# Nanobody substitutions against a bacterial plasmid stabilization protein

The site on this bacterial plasmid stabilization system protein poses a problem of mixed chemistry. Aliphatic and aromatic side chains from its helices and strands lie close to acidic and basic ones, so a binder has to cover nonpolar surface without leaving nearby charges stripped of water and unpaired. All structures and changes in binding described here came from prediction, not experiment.

Target sequence: MTFKDVYILKDAVNDLEDGKIFYDQQELGVGDYFWDSVLADMESLMIHAGIHKKSNALHQMLAKRFPYVIYYEIKNDIVYVVAVLPMRRNPVWIIKKLEERS

Starting nanobody sequence: QVQLVESGGGLVQAGDSLRLSCAASGRTYRILRMGWFRQAPGKERERVASINTLSGSTDYADSVKGRFTISRDNAKRTLYLQMNTLKPEDTAVYYCAAGEGIDYDYWGQGTQVTVSS

Modelled complex:
Amino acid sequence: MTFKDVYILKDAVNDLEDGKIFYDQQELGVGDYFWDSVLADMESLMIHAGIHKKSNALHQMLAKRFPYVIYYEIKNDIVYVVAVLPMRRNPVWIIKKLEERS
Amino acid sequence: QVQLVESGGGLVQAGDSLRLSCAASGRTYRILRMGWFRQAPGKERERVASINTLSGSTDYADSVKGRFTISRDNAKRTLYLQMNTLKPEDTAVYYCAAGEGIDYDYWGQGTQVTVSS
């Protein structure tokens, strides 16, 4: 059974942009690969949503190719991606960032 | 940062078909949702059709299901609305819309569709 759809909230799109800029500064073109790879991970939520660990009302999926966590919730069989944040940030910073979006 | 320009509107007779186009330019890679809306004089703007550019999922207003088809060009900068079996009640200004998230952030100026009986 698949979900009805996957929506990416604007704050998560901004997170993707931040990551794209970061990786393009490391090597030109890597930001596009980051963007495309993480979006493909999000698209997989049409099938795999709900199987990832959940904390503070959000599910957490590890991005396949980048050290990022995709935070999402499920409402009425629709997946909402709330944030896409670096895995190695301070846990207090992560919690604060997510609270600012609730 | 995204501009949307509609074209393809006009005056047609009931039963005719018409295809609307929407050319998108600017920072389009951030666009994750697109749609067509319409507004007749004295009425609220209503959603006609939408497409999720990530999942490819489409959705239609009940009044147009089976008659209208939303699609995107594979080259990815043009949105279409194929309108078949047009009725006088389809008369409206049709707007192309796009968004970076759930909401629609960018709007075209609209193209008039008039269906006479």

Residues are numbered sequentially along each chain, not by an antibody scheme, and all substitutions are in the binder.

In the starting model, CDR1 residues R27, Y29 and R30 converged on target E17, while L32 lay against target I8. In CDR2, N52 and S55 hydrogen-bonded to target D5, and L54 met target I8, L39 and E43. CDR3 placed I102 against target Y7, L9 and Y80 and paired D105 with target K10.

## The CDR2 and CDR3 contacts

The first design combined S55N and G101Y, and the modelled interface deteriorated sharply. Binder S55 had hydrogen-bonded to target D5, while G101 only grazed target I8 and K10. Both replacements added bulk, but no reliable pose emerged to show whether either caused crowding.

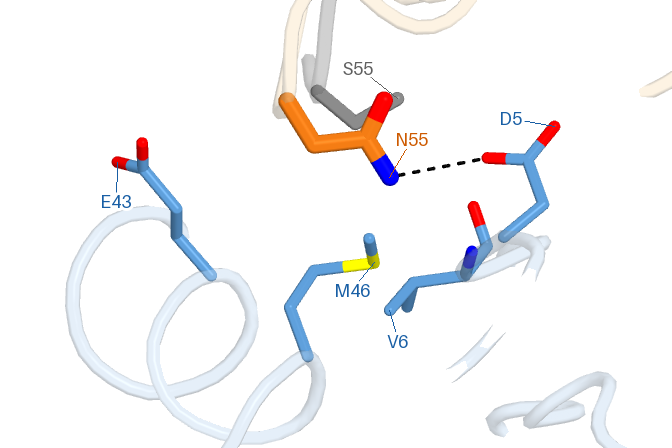
S55N is shown near target D5, V6, E43 and M46, with the old side chain gray, the new one orange and target residues blue, as in all close-ups. These views use one predicted model apiece and draw its polar contacts as dashes; the text counts only contacts that most of the models share.

With I102S, the modelled interface deteriorated relative to the start. The isoleucine had rested against target Y7, L9 and Y80, whereas serine made no persistent contact. A short, polar side chain was probably unable to cover this hydrophobic patch.

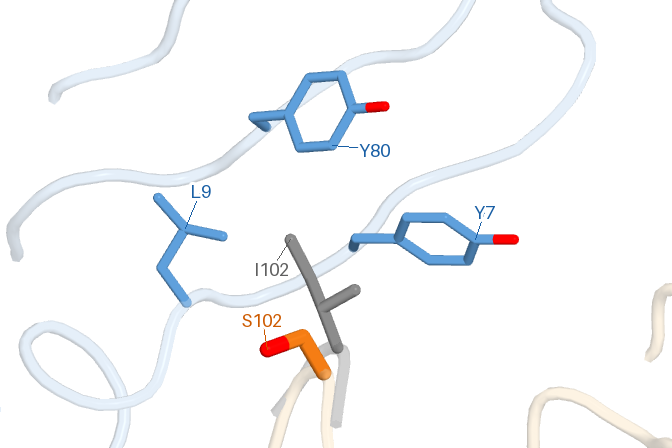
I102S is shown with target Y7, L9 and Y80.

D105E left the modelled interface essentially unchanged. Glutamate kept the salt bridge that aspartate had made with target K10, suggesting that the flexible lysine could accommodate either length of acid. The starting sequence remained the best design so far.

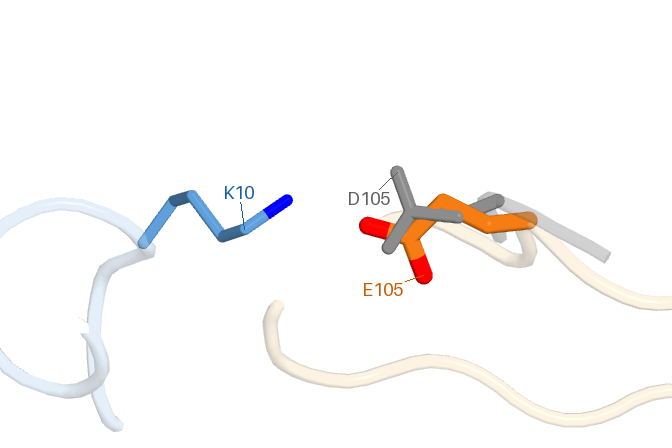
D105E is shown with target K10.

## The helical face and the strands

Pairing Y29I with G101Y caused a large deterioration in the modelled interface. Binder Y29 had hydrogen-bonded to target E17 and lain against E17, K20 and W35. Isoleucine lacks both its ring and its hydroxyl, but the variant could not be placed with confidence, and the accompanying G101Y could equally have been responsible.

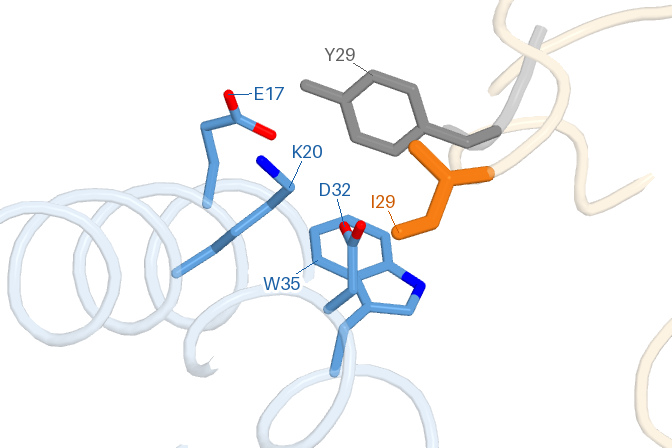
Y29I is shown with target E17, K20, D32 and W35.

The modelled interface also deteriorated with Y29W alone, though less severely. Tryptophan still met target K20 and W35 but lost both the hydrogen bond and the packing with E17. New contacts from binder S55 to target M46 and from binder S57 to target D5 did not compensate. Tyrosine's link to E17 therefore appeared to matter more than a larger ring.

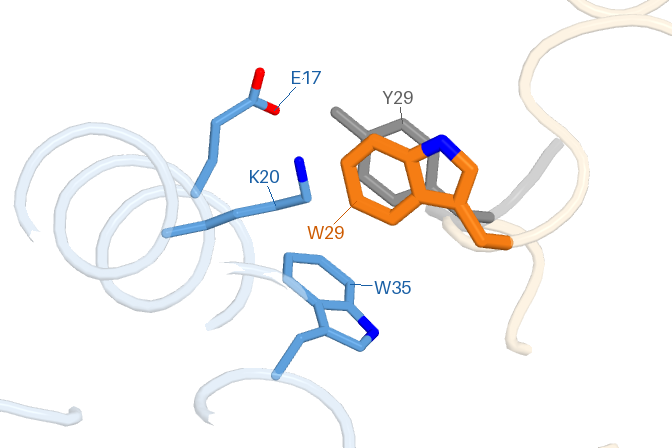
Y29W is shown with target E17, K20 and W35.

N52E made the modelled interface deteriorate severely. The asparagine had lain against target D5 and hydrogen-bonded both to it and to the backbone of target V6. No dependable pose was found for glutamate, which cannot donate those bonds and would probably be repelled by D5.

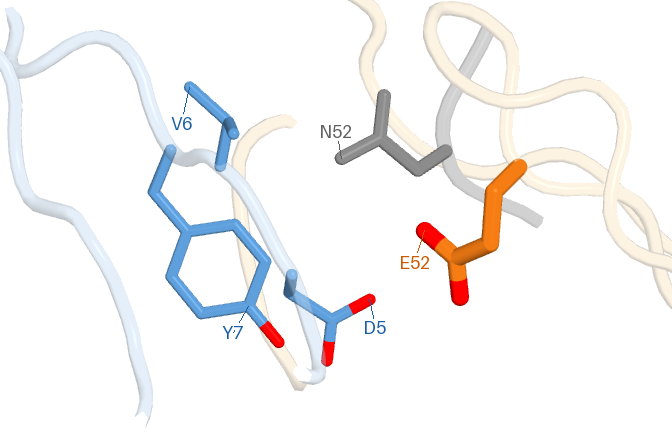
N52E is shown with target D5, V6 and Y7.

When S57Q and I102L were made together, the modelled interface improved. Binder S57 had only skimmed target K4, D5 and M46, whereas the longer glutamine settled against D5 and M46. Leucine at 102 kept isoleucine's hydrophobic partners, target Y7, L9 and Y80, and binder R30 gained contact with target V13. Longer reach at 57 or a better fit at 102 could explain the gain. Both substitutions were carried forward in what became the best design so far.

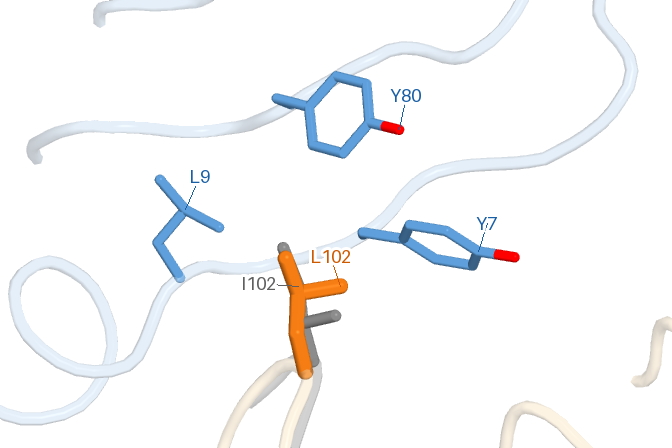
I102L is shown with target Y7, L9 and Y80.

## The nonpolar surface around target I8

On this new background, L54W caused the modelled interface to deteriorate. Tryptophan retained leucine's contacts with target I8, L39 and E43 and added V6 and M42. In CDR1, however, Y29 lost its packing with target E17 and R30 lost target V13 and W35, although R30 gained packing with E17 and L32 with V13. The bulky ring may have enlarged its own footprint at the expense of the neighboring loop's fit.

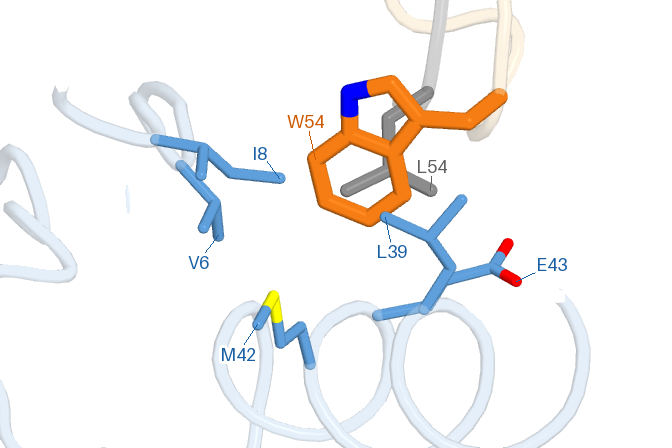
L54W is shown with target V6, I8, L39, M42 and E43.

A steep deterioration of the modelled interface followed L32K. The leucine had rested on target I8, and the lysine variant had no trustworthy pose. Burying a charge against this nonpolar surface was the likely cost.

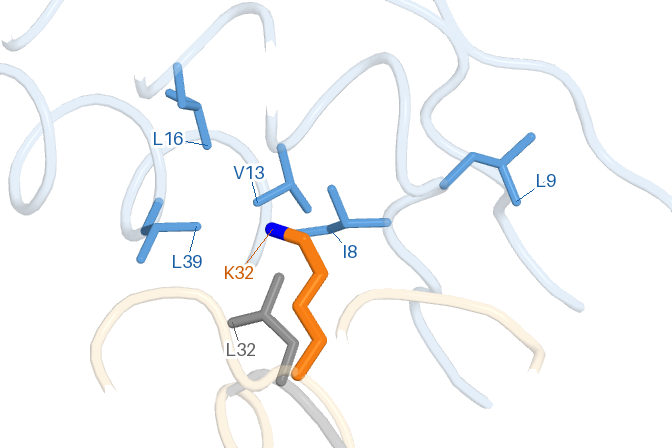
L32K is shown near target I8, L9, V13, L16 and L39, with the variant laid onto the earlier design's pose.

The design with L54H and G101S deteriorated greatly at the modelled interface. Histidine kept leucine's partners, target I8, L39 and E43. Serine, unlike the glycine it replaced, hydrogen-bonded to the backbone of target I8 and K10 and lay against K10, while binder R33 gained contact with target Y7. However, binder D105 lost its salt bridge to K10, and R30 lost target V13. These losses, or the more polar ring at 54, may have outweighed the new bonds.

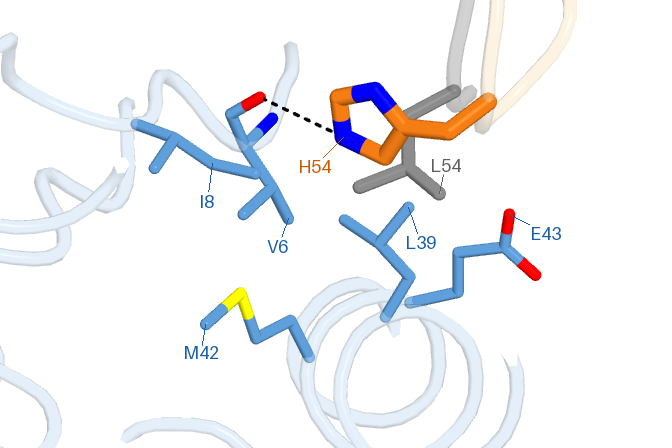
L54H is shown with target V6, I8, L39, M42 and E43.

With G101Y and L102A, the modelled interface again deteriorated sharply. Tyrosine reached target I8, L9 and K10, and the backbone of binder Y29 gained a hydrogen bond to target W35. Alanine, like serine earlier, made no lasting contact with the target Y7, L9 and Y80 patch. The binder's D105 salt bridge and the contact of R30 with target V13 also disappeared. Bulk at 101 apparently could not replace bulk at 102, and may have done harm itself.

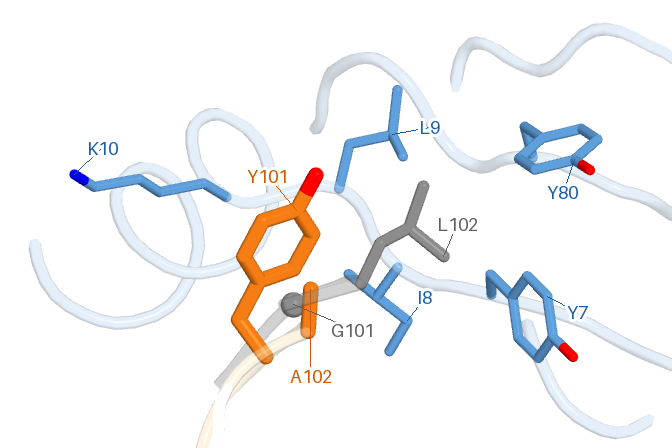
G101Y and L102A are shown with target Y7, I8, L9, K10 and Y80.

## The acidic residues D5 and E17 of the target

S55R produced a large deterioration in the modelled interface. In the best design so far, the serine hydrogen-bonded to target D5 and touched M46. Arginine might seem a natural partner for an aspartate, but the variant had no credible pose, suggesting too little room for so long a side chain.

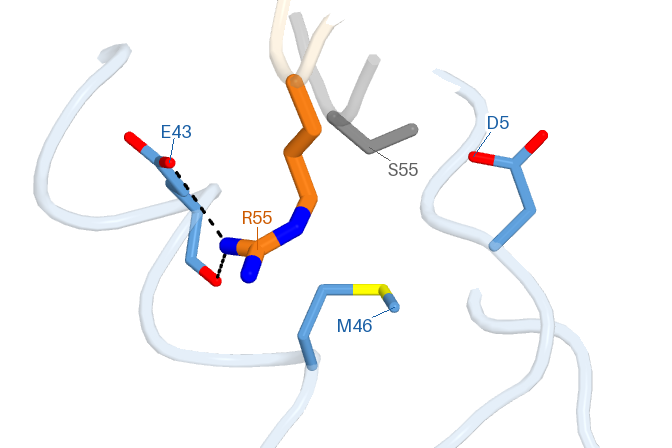
S55R is shown with target D5, E43 and M46.

For Y29F with S55D, the modelled interface deteriorated drastically. Phenylalanine removed the hydroxyl that had bonded to target E17, and aspartate put a negative charge where serine had bonded to target D5. Either was a plausible cause, and the pose was too uncertain to distinguish them.

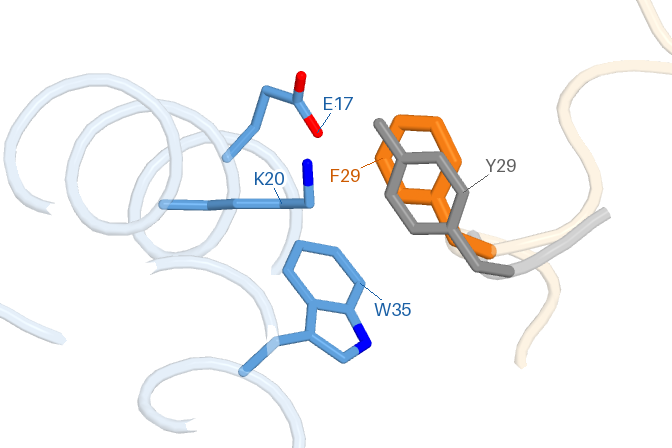
Y29F is shown near target E17, K20 and W35, with the variant laid onto the earlier design's pose.

Combining R27E and S55N likewise made the modelled interface deteriorate severely. Binder R27 had formed a salt bridge with target E17, which charge reversal would be expected to turn into repulsion. Asparagine also replaced the compact serine beside target D5 and M46. No reliable pose was obtained, and neither substitution was tested alone.

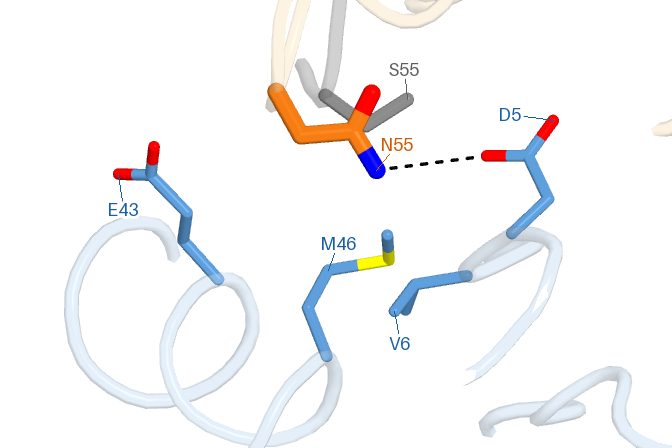
S55N is shown with target D5, V6, E43 and M46.

## The target's Y7–I8 strand and its surroundings

Made alone, L54H caused the modelled interface to deteriorate greatly. Leucine had covered target I8, L39 and E43, whereas this variant could not be positioned with confidence. Histidine was thus sufficient for a large loss without G101S, perhaps because its polar ring suited the largely aliphatic surface poorly.

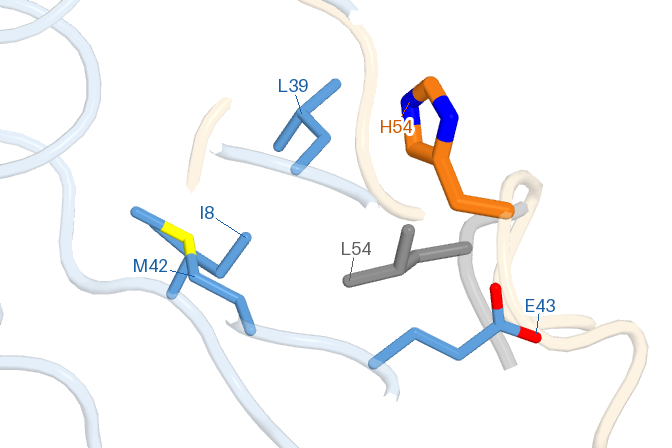
L54H is shown near target I8, L39, M42 and E43, with the variant laid onto the earlier design's pose.

R33Y together with E100N brought a major deterioration of the modelled interface. Binder R33 had only brushed target Y7, and E100 had little contact with target I8, K10 and V13. The new tyrosine lay against Y7 and hydrogen-bonded to target D5, while asparagine bonded to the I8 backbone. Binder R30, however, lost its packing with target V13 and W35. That loss, or the removal of two charges, may have contributed, but the contacts did not clearly explain so large a decline.

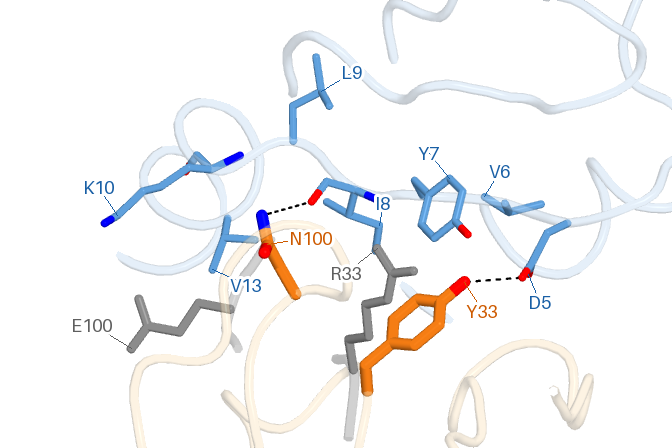
R33Y and E100N are shown with target D5, V6, Y7, I8, L9, K10 and V13.

The modelled interface deteriorated with R33G and Q57S. Glycine gave up arginine's marginal contact with target Y7. The restored serine hydrogen-bonded to target D5 but lacked glutamine's packing with D5 and M46, and binder R30 lost target V13. This was consistent with a benefit from Q57, although a more flexible backbone at 33 could also have been responsible.

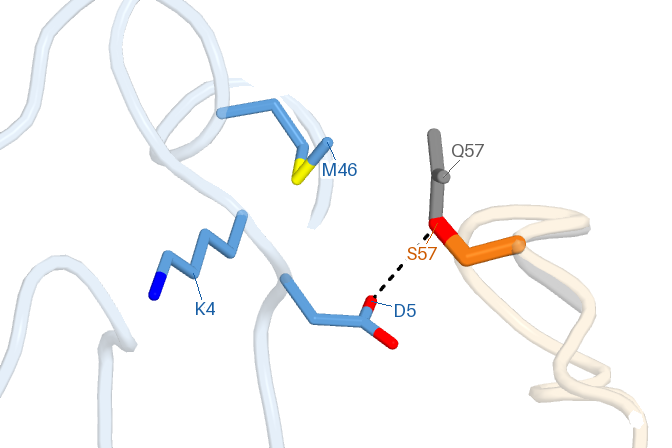
Q57S is shown with target K4, D5 and M46.

With L32M, the modelled interface improved. Leucine had contacted only target I8, whereas methionine reached I8, V13 and L39. Its long, flexible side chain probably filled the space between strand and helices without bringing in the charge that lysine had. The substitution was kept.

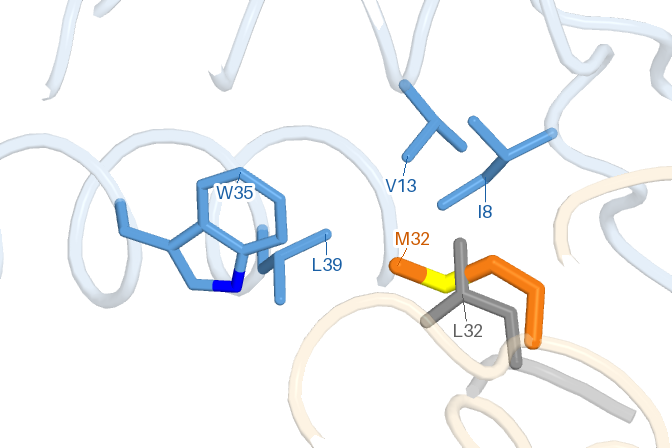
L32M is shown with target I8, V13, W35 and L39.

## What the predictions favor at this site

The best design overall carried L32M, S57Q and I102L. Its modelled interface was greatly improved over the start and was predicted with confidence.

Final nanobody sequence: QVQLVESGGGLVQAGDSLRLSCAASGRTYRIMRMGWFRQAPGKERERVASINTLSGQTDYADSVKGRFTISRDNAKRTLYLQMNTLKPEDTAVYYCAAGEGLDYDYWGQGTQVTVSS

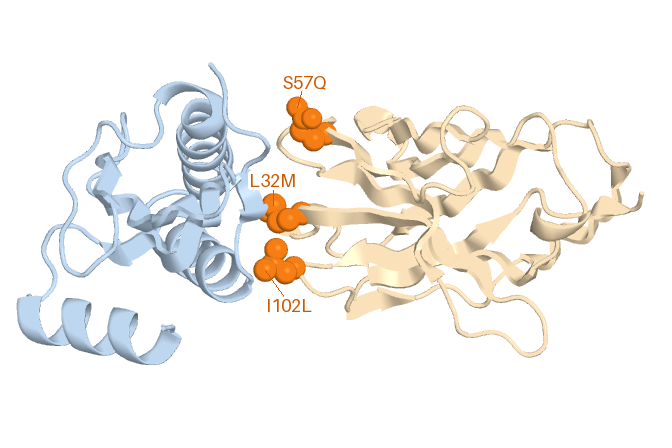
The whole final complex is shown with the target pale blue, the binder pale orange and side chains that differ from the start as orange spheres.

The predictions favor medium-sized nonpolar side chains over the target's hydrophobic surface: methionine at binder 32 for target I8, V13 and L39, leucine at 54 for target I8, L39 and M42, and leucine or isoleucine at 102 for target Y7, L9 and Y80.

Around this surface, they favor closely matched polar partners. Target E17 was served by binder R27, R30 and Y29, with the latter two also covering target W35. Target D5 suited neutral hydrogen-bond donors, asparagine at binder 52 and serine at 55, with glutamine at 57 reaching M46. Target K10 accepted either aspartate or glutamate at binder 105.

The predictions argue against a charge at binder 32, an acid at 52, arginine at 55, tryptophan at 29, histidine or tryptophan at 54, and small residues at 102. Every design that enlarged G101 also fared much worse, though always alongside another substitution. Added contacts were a poor guide when they came at the expense of existing ones, such as R30's packing with the target helices or D105's salt bridge to target K10.